Replacements in a minibinder against a Bacteroidota esterase

The binder covers an exposed β-strand edge on an esterase from Bacteroidota, along with part of a neighbouring helix and the enzyme's N-terminal segment. Every structure here is modelled, and every gain, loss or neutral result is a computed estimate rather than a measurement.

Target sequence: MERVELNMPEKVLFTTRIPLRITDMNYSGHLGNDAVLSIAHEARIQFFSHFGFTEMNLGGTGIIMADAAIKFISEAFAHEVLDVTMSVDGFTRVGFSLFYHFRSQNRDVAIIRTNIVCFDYENRKVVSLPPHVKDMWI

Starting binder, 75 residues: MFRIEIYKNVSSEEELEEEVKEAIEYLKELKDDDIYIIHFFLNGKVKVTLIREGDKIKVTTFEDGKVEVKYVDVN

The binder's first strand pairs with the target's edge, with backbone hydrogen bonds joining binder R3, E5, Y7 and N9 to target F72, I70, A68 and A66, respectively. Binder I6, Y26 and I38 gather around target M1. Each mutant is made from the best design so far, the incumbent.

Mutant 1. The predicted outcome of E5Q/Y7F is a loss of binding. Both first-strand positions keep their backbone pairing but trade hydrogen bonds to target N33 for simple packing. Binder R3 also loses its bond to N33, and F7 lacks the tyrosine's contact with target L37. These losses may matter collectively, but neither replacement is isolated.

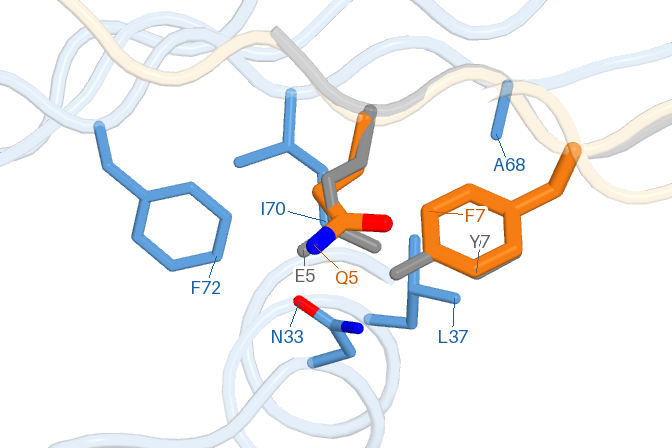
E5Q/Y7F near target N33, L37, A68, I70 and F72, with old side chains gray, new ones orange and target residues blue. The close-ups each come from a single predicted structure, whose polar contacts are dashed; only those that persist from model to model count as bonds in the text.

Mutant 2. Swapped into the incumbent, I6V leaves predicted binding about the same and is not kept. The shorter first-strand side chain holds target V4 but lets go of target M1. New contacts, binder K8 with target D67 and binder Y26 with target V4, may compensate.

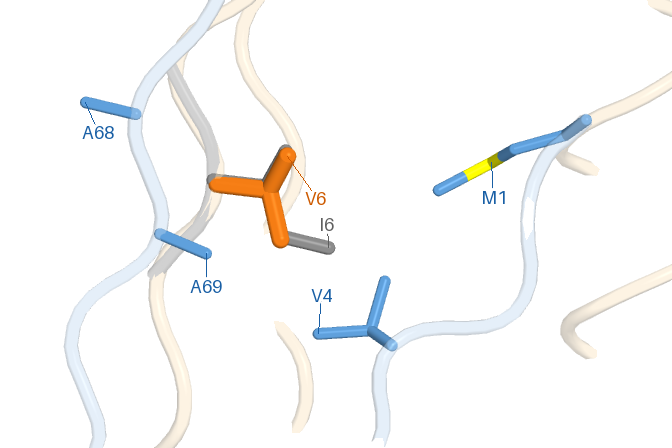
I6V beside target M1, V4, A68 and A69.

Mutant 3. With F2L/K8M, modelled binding suffers. Early in the first strand, binder F2 spans target K71 and I73, whereas leucine reaches only K71. Binder M8 and I6 gain contacts with target D67 and A69, respectively, so the missing ring is a plausible, though unisolated, cause.

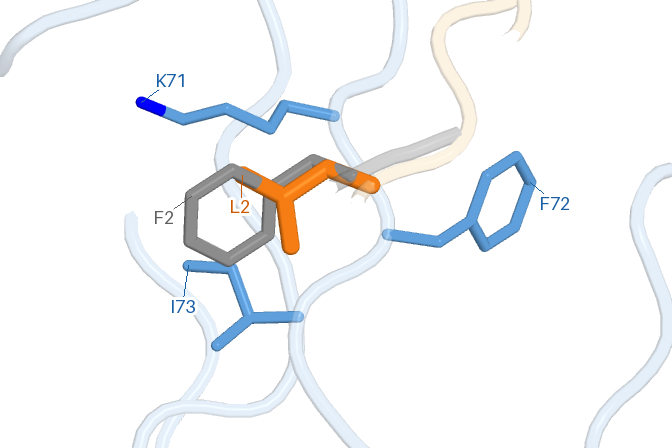
F2L beside target K71, F72 and I73.

Mutant 4. Judged against the incumbent, F2D confers diminished predicted binding. Aspartate forms a salt bridge with target K71 but, like leucine, misses target I73. An exposed charge pair apparently does not repay the loss of a broad nonpolar face.

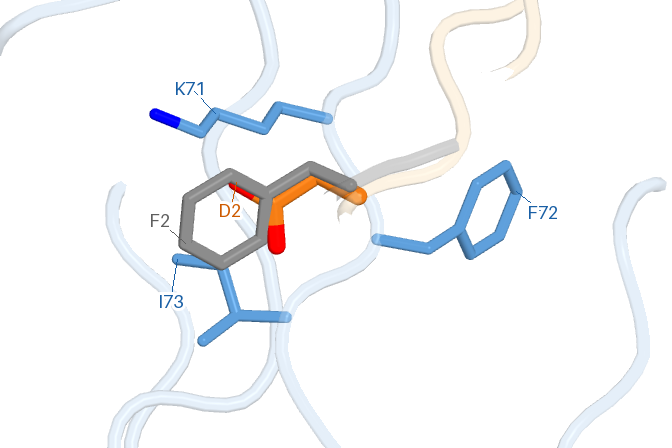
F2D with target K71, F72 and I73.

Mutant 5. According to the prediction, I4L/E5D/K8R binds far worse than the incumbent. Binder L4 still rests against target K71, D5 retains the glutamate's contacts, and R8 adds a salt bridge to target D67. The contacts of these first-strand residues do not explain so large a drop.

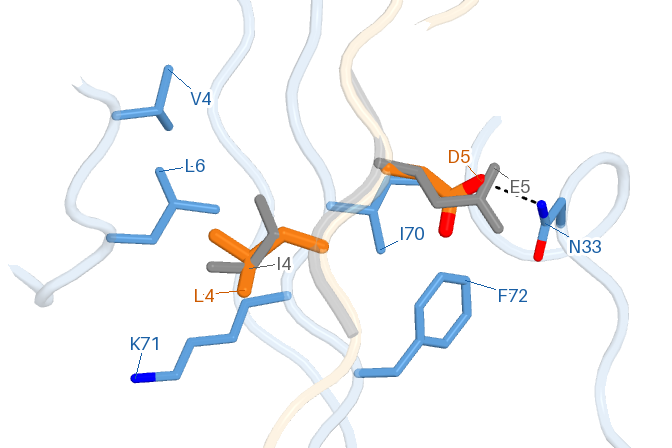
I4L/E5D among target V4, L6, N33, I70, K71 and F72.

Mutant 6. With N9M, the binder is predicted to hold the target more tightly. Asparagine's hydrogen bond to the backbone of target M65 gives way to methionine packing against target A66, while the strand pairing persists. Nonpolar contact seems to suit this end of the strand, perhaps because it avoids stripping water from an amide. This mutant becomes the incumbent.

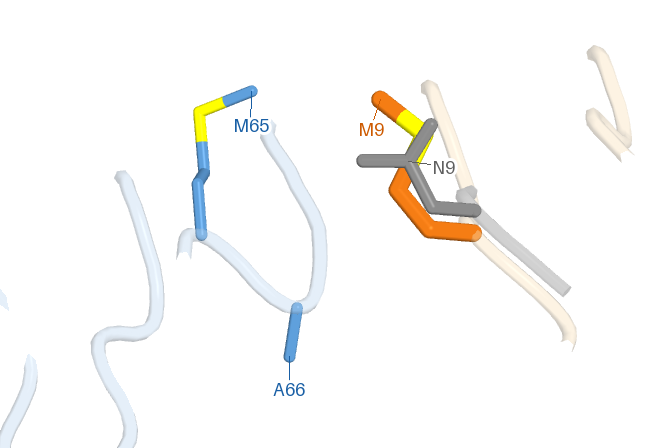
N9M beside target M65 and A66.

Mutant 7. The computed outcome of E5A/E68K is essentially no change, and the incumbent stays. Alanine gives up the hydrogen bond to target N33 but still pairs with target I70 and touches F72. Binder E22 loses contact with target M1. Position 68, on the binder's fifth strand, makes no lasting target contact with either charge.

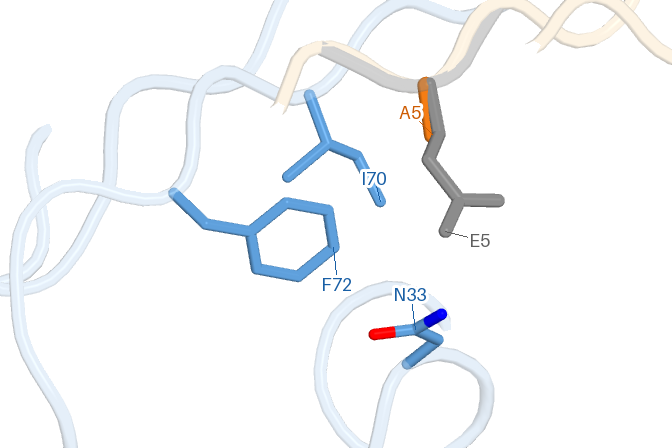
E5A near target N33, I70 and F72.

Mutant 8. Introduced alone, E5A does not appreciably alter predicted binding and is not kept. Here alanine retains only the backbone pairing with target I70, and binder E22 again leaves target M1. The glutamate's contacts with target N33 and F72 therefore look dispensable.

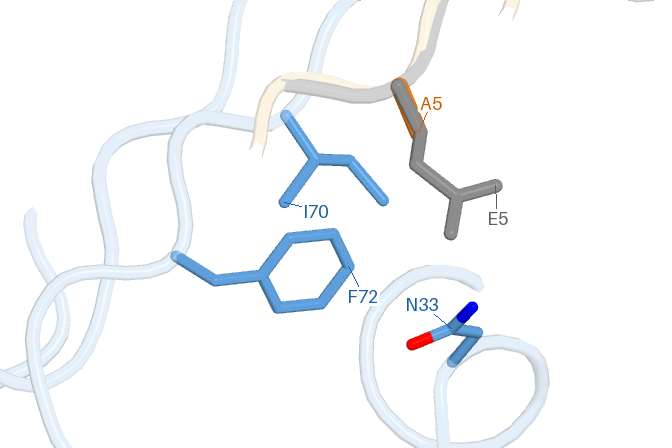
E5A with target N33, I70 and F72.

Mutant 9. For M1G/E5A/D34N, modelled binding improves. Binder A5 pairs with target I70 and touches F72, while binder loop positions 1 and 34 have no persistent target contact before or after. Since E5A alone is neutral, the loop replacements probably contribute, though the contacts do not show how. All three are carried forward.

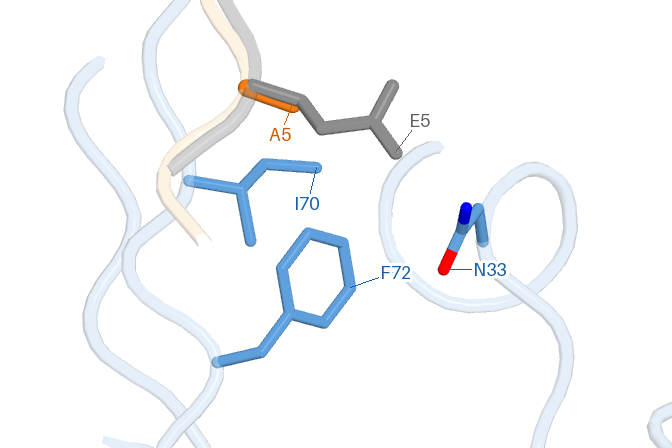
E5A alongside target N33, I70 and F72.

Mutant 10. Against the incumbent, F2Y/R3Q/K45E confers little change in predicted binding and is set aside. Tyrosine covers target K71 and I73 as phenylalanine does. Binder Q3 lacks arginine's hydrogen bond to target N33 but keeps both pairing and packing with target F72. Binder position 45, on the third strand, stays out of the interface.

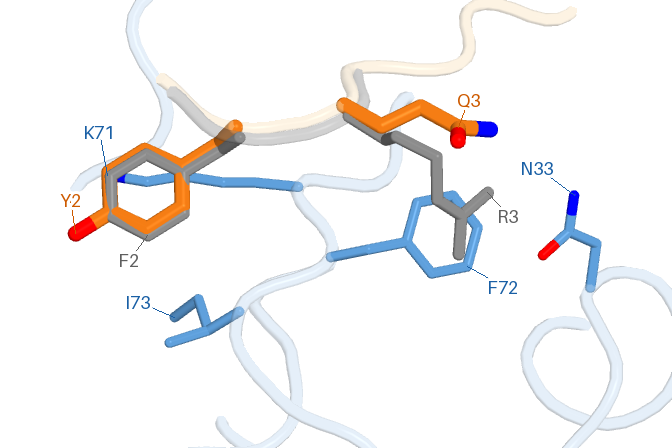
F2Y/R3Q near target N33, K71, F72 and I73.

Mutant 11. The prediction has I4V/M9F/Y26I binding worse than the incumbent. Binder V4 meets target K71, and F9 spreads over target M65, A66 and D67. On the binder's helix, however, I26 loses tyrosine's contact with target R3 and its hydrogen bond to the backbone of target V4. Binder Y36 picks up target V4, but binder I6 leaves target M1. A poorer hold on the target's N-terminus may outweigh the gains.

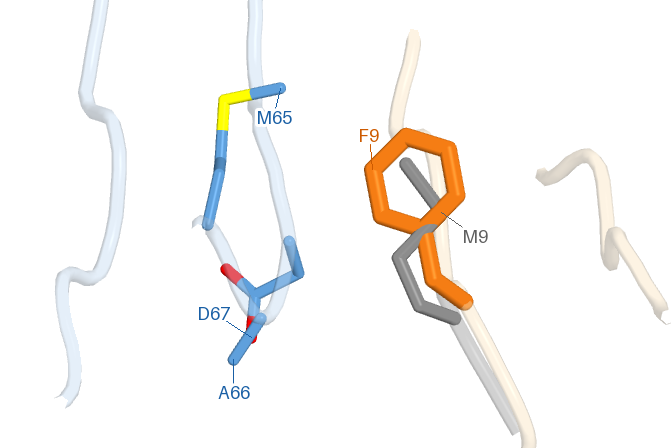
M9F beside target M65, A66 and D67.

Mutant 12. With R3F/I38L, the binder is expected to bind less tightly. F3 stays against target F72 but has no polar group for target N33, while L38, on the binder's second strand, still touches target M1. Mutant 10 loses the same hydrogen bond without evident cost, so side-chain shape at either position may be responsible.

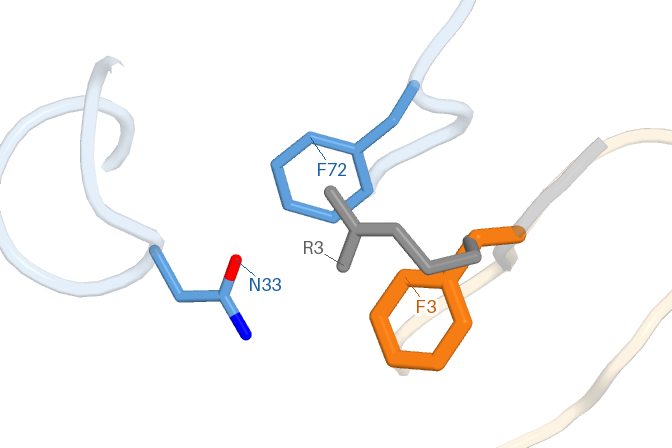
R3F beside target N33 and F72.

Mutant 13. The predicted outcome of F2Y is no real change, so F2 stays. Either ring lies across target K71 and I73, suggesting that the aromatic face does the work and the hydroxyl adds little.

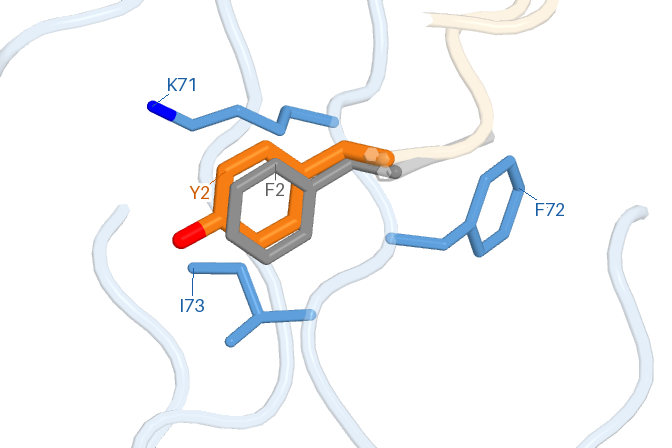
F2Y with target K71, F72 and I73.

Mutant 14. Placed in the incumbent, I4P/I6M severely impairs predicted binding. Beforehand, binder I4 only grazes target I70 and K71, and I6 sits against target M1 and V4. The mutant cannot be placed reliably on the target, so its contacts are unknown. Proline lacks a backbone NH and fits β-strands poorly, so it may distort the pairing strand, although I6M could share the blame.

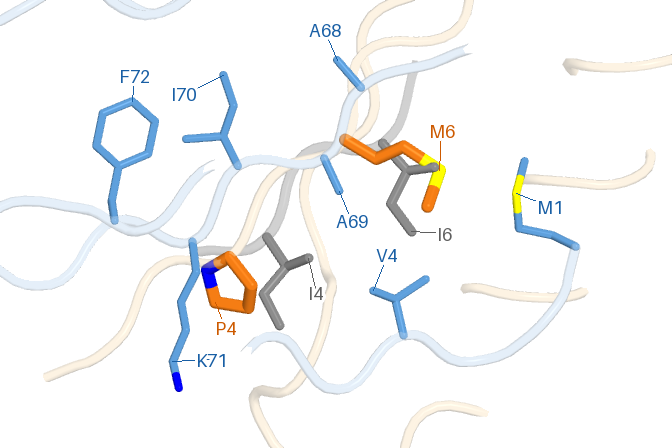
I4P/I6M with target M1, V4 and A68 through F72.

Mutant 15. For V20L, computed binding is about the same, and the replacement is dropped. Neither side chain at this position in the binder's helix engages the target steadily, and the extra bulk seems tolerated.

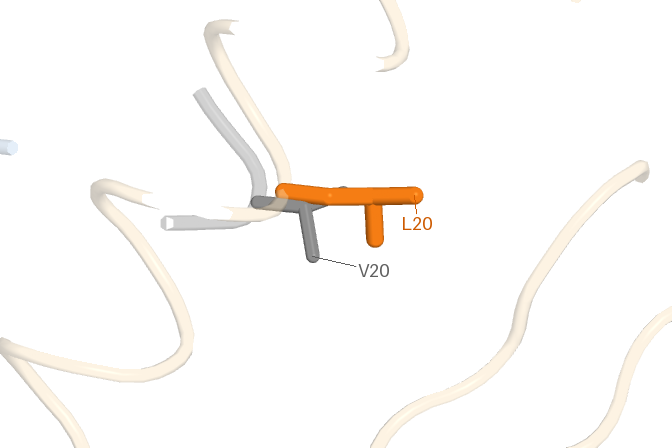
V20L, with no target residue near enough to draw.

Mutant 16. Judged against the incumbent, Y7F/I37T confers improved predicted binding, and both replacements are kept. Binder F7 preserves the contacts with target L37, A68 and I70 and adds packing against N33. Unlike in the starting design, Y7 here has no hydrogen bond to target N33 to lose, which may explain the contrast with mutant 1. Binder position 37, on the second strand, makes no stable target contact, but an indirect contribution remains possible.

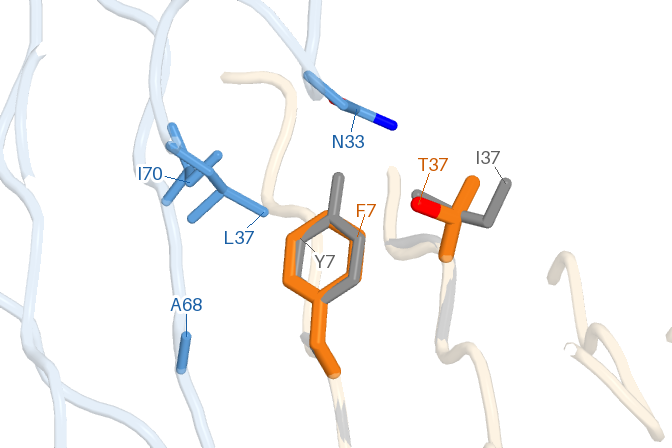
Y7F/I37T with target N33, L37, A68 and I70.

Mutant 17. According to the prediction, F7L/K8E/I38M binds worse than the incumbent. Leucine keeps the backbone pairing and target L37 but loses the ring's packing against target N33, A68 and I70. Binder E8, though only skimming the surface, brings negative charge near target D67. Binder M38 holds target M1 while I6 releases it. Reduced packing and charge repulsion could each contribute.

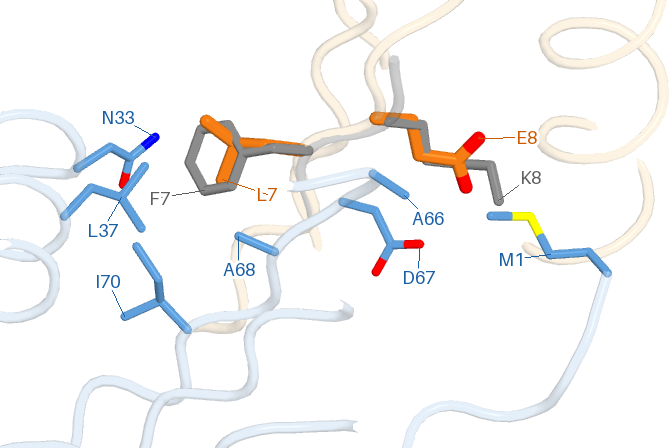
F7L/K8E among target M1, N33, L37, A66, D67, A68 and I70.

Mutant 18. With R3M/I6S/M9V, the binder is predicted to bind far less tightly. Backbone pairing survives at both ends of the strand, but binder M3 loses the hydrogen bond to target N33, and V9 the packing against target A66. Small, polar S6 gives up the nonpolar hold on target M1 and V4. The combined loss of packing is a likely cause.

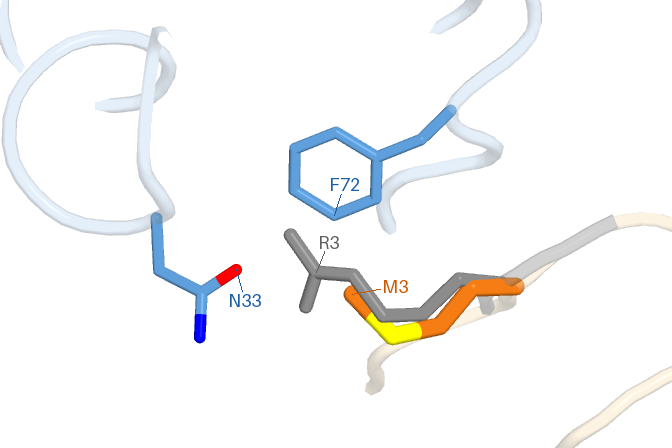
R3M beside target N33 and F72.

Mutant 19. The modelled outcome of F7L/E22S is roughly unchanged binding, and the incumbent stands. Leucine again sheds most of the ring's contacts, while S22, on the binder's helix, turns a glancing contact with target M1 into a hydrogen bond to its backbone. Either that bond compensates, or leucine costs little and the other replacements account for mutant 17.

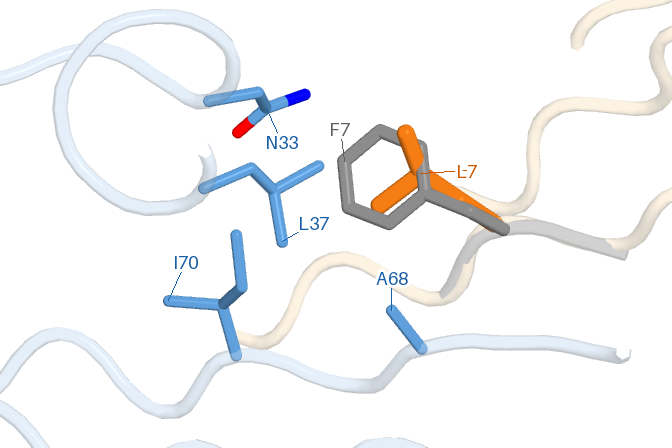
F7L near target N33, L37, A68 and I70.

The best design is mutant 16, which carries M1G/E5A/Y7F/N9M/D34N/I37T and is predicted to bind far better than the start, with a confidently modelled interface.

Final binder: GFRIAIFKMVSSEEELEEEVKEAIEYLKELKDDNIYTIHFFLNGKVKVTLIREGDKIKVTTFEDGKVEVKYVDVN

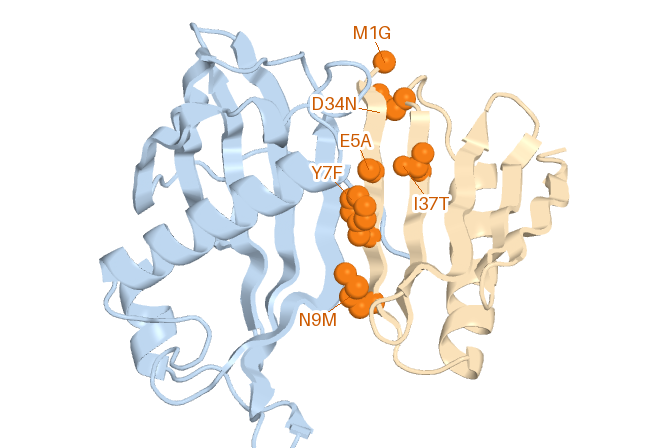
The final complex, with the target pale blue, the binder pale orange and side chains that differ from the start as orange spheres.

Against this target, the predictions favor an intact edge strand whose positions 3, 5, 7 and 9 pair with target F72, I70, A68 and A66. Along it, they favor an aromatic ring at position 2 across target K71 and I73, and methionine at 9 against target A66, the only gain traced to a single replacement. Phenylalanine at 7 fits among target N33, L37, A68 and I70, though its benefit appears to depend on context. Alanine suffices at 5, and glutamine seems an acceptable alternative to arginine at 3.

Around the target's N-terminus, the favored binder residues are isoleucine or valine at 6, tyrosine at 26 for packing and a hydrogen bond to the target backbone, and isoleucine at 38, although the last two are only varied in combinations. The predictions argue against aspartate at 2 and, less directly, against leucine there, proline in the pairing strand or a small polar residue at 6. Neither mutant that adds a salt bridge, to target K71 or D67, improves predicted binding, so backbone pairing with well-fitted nonpolar side chains looks the better route.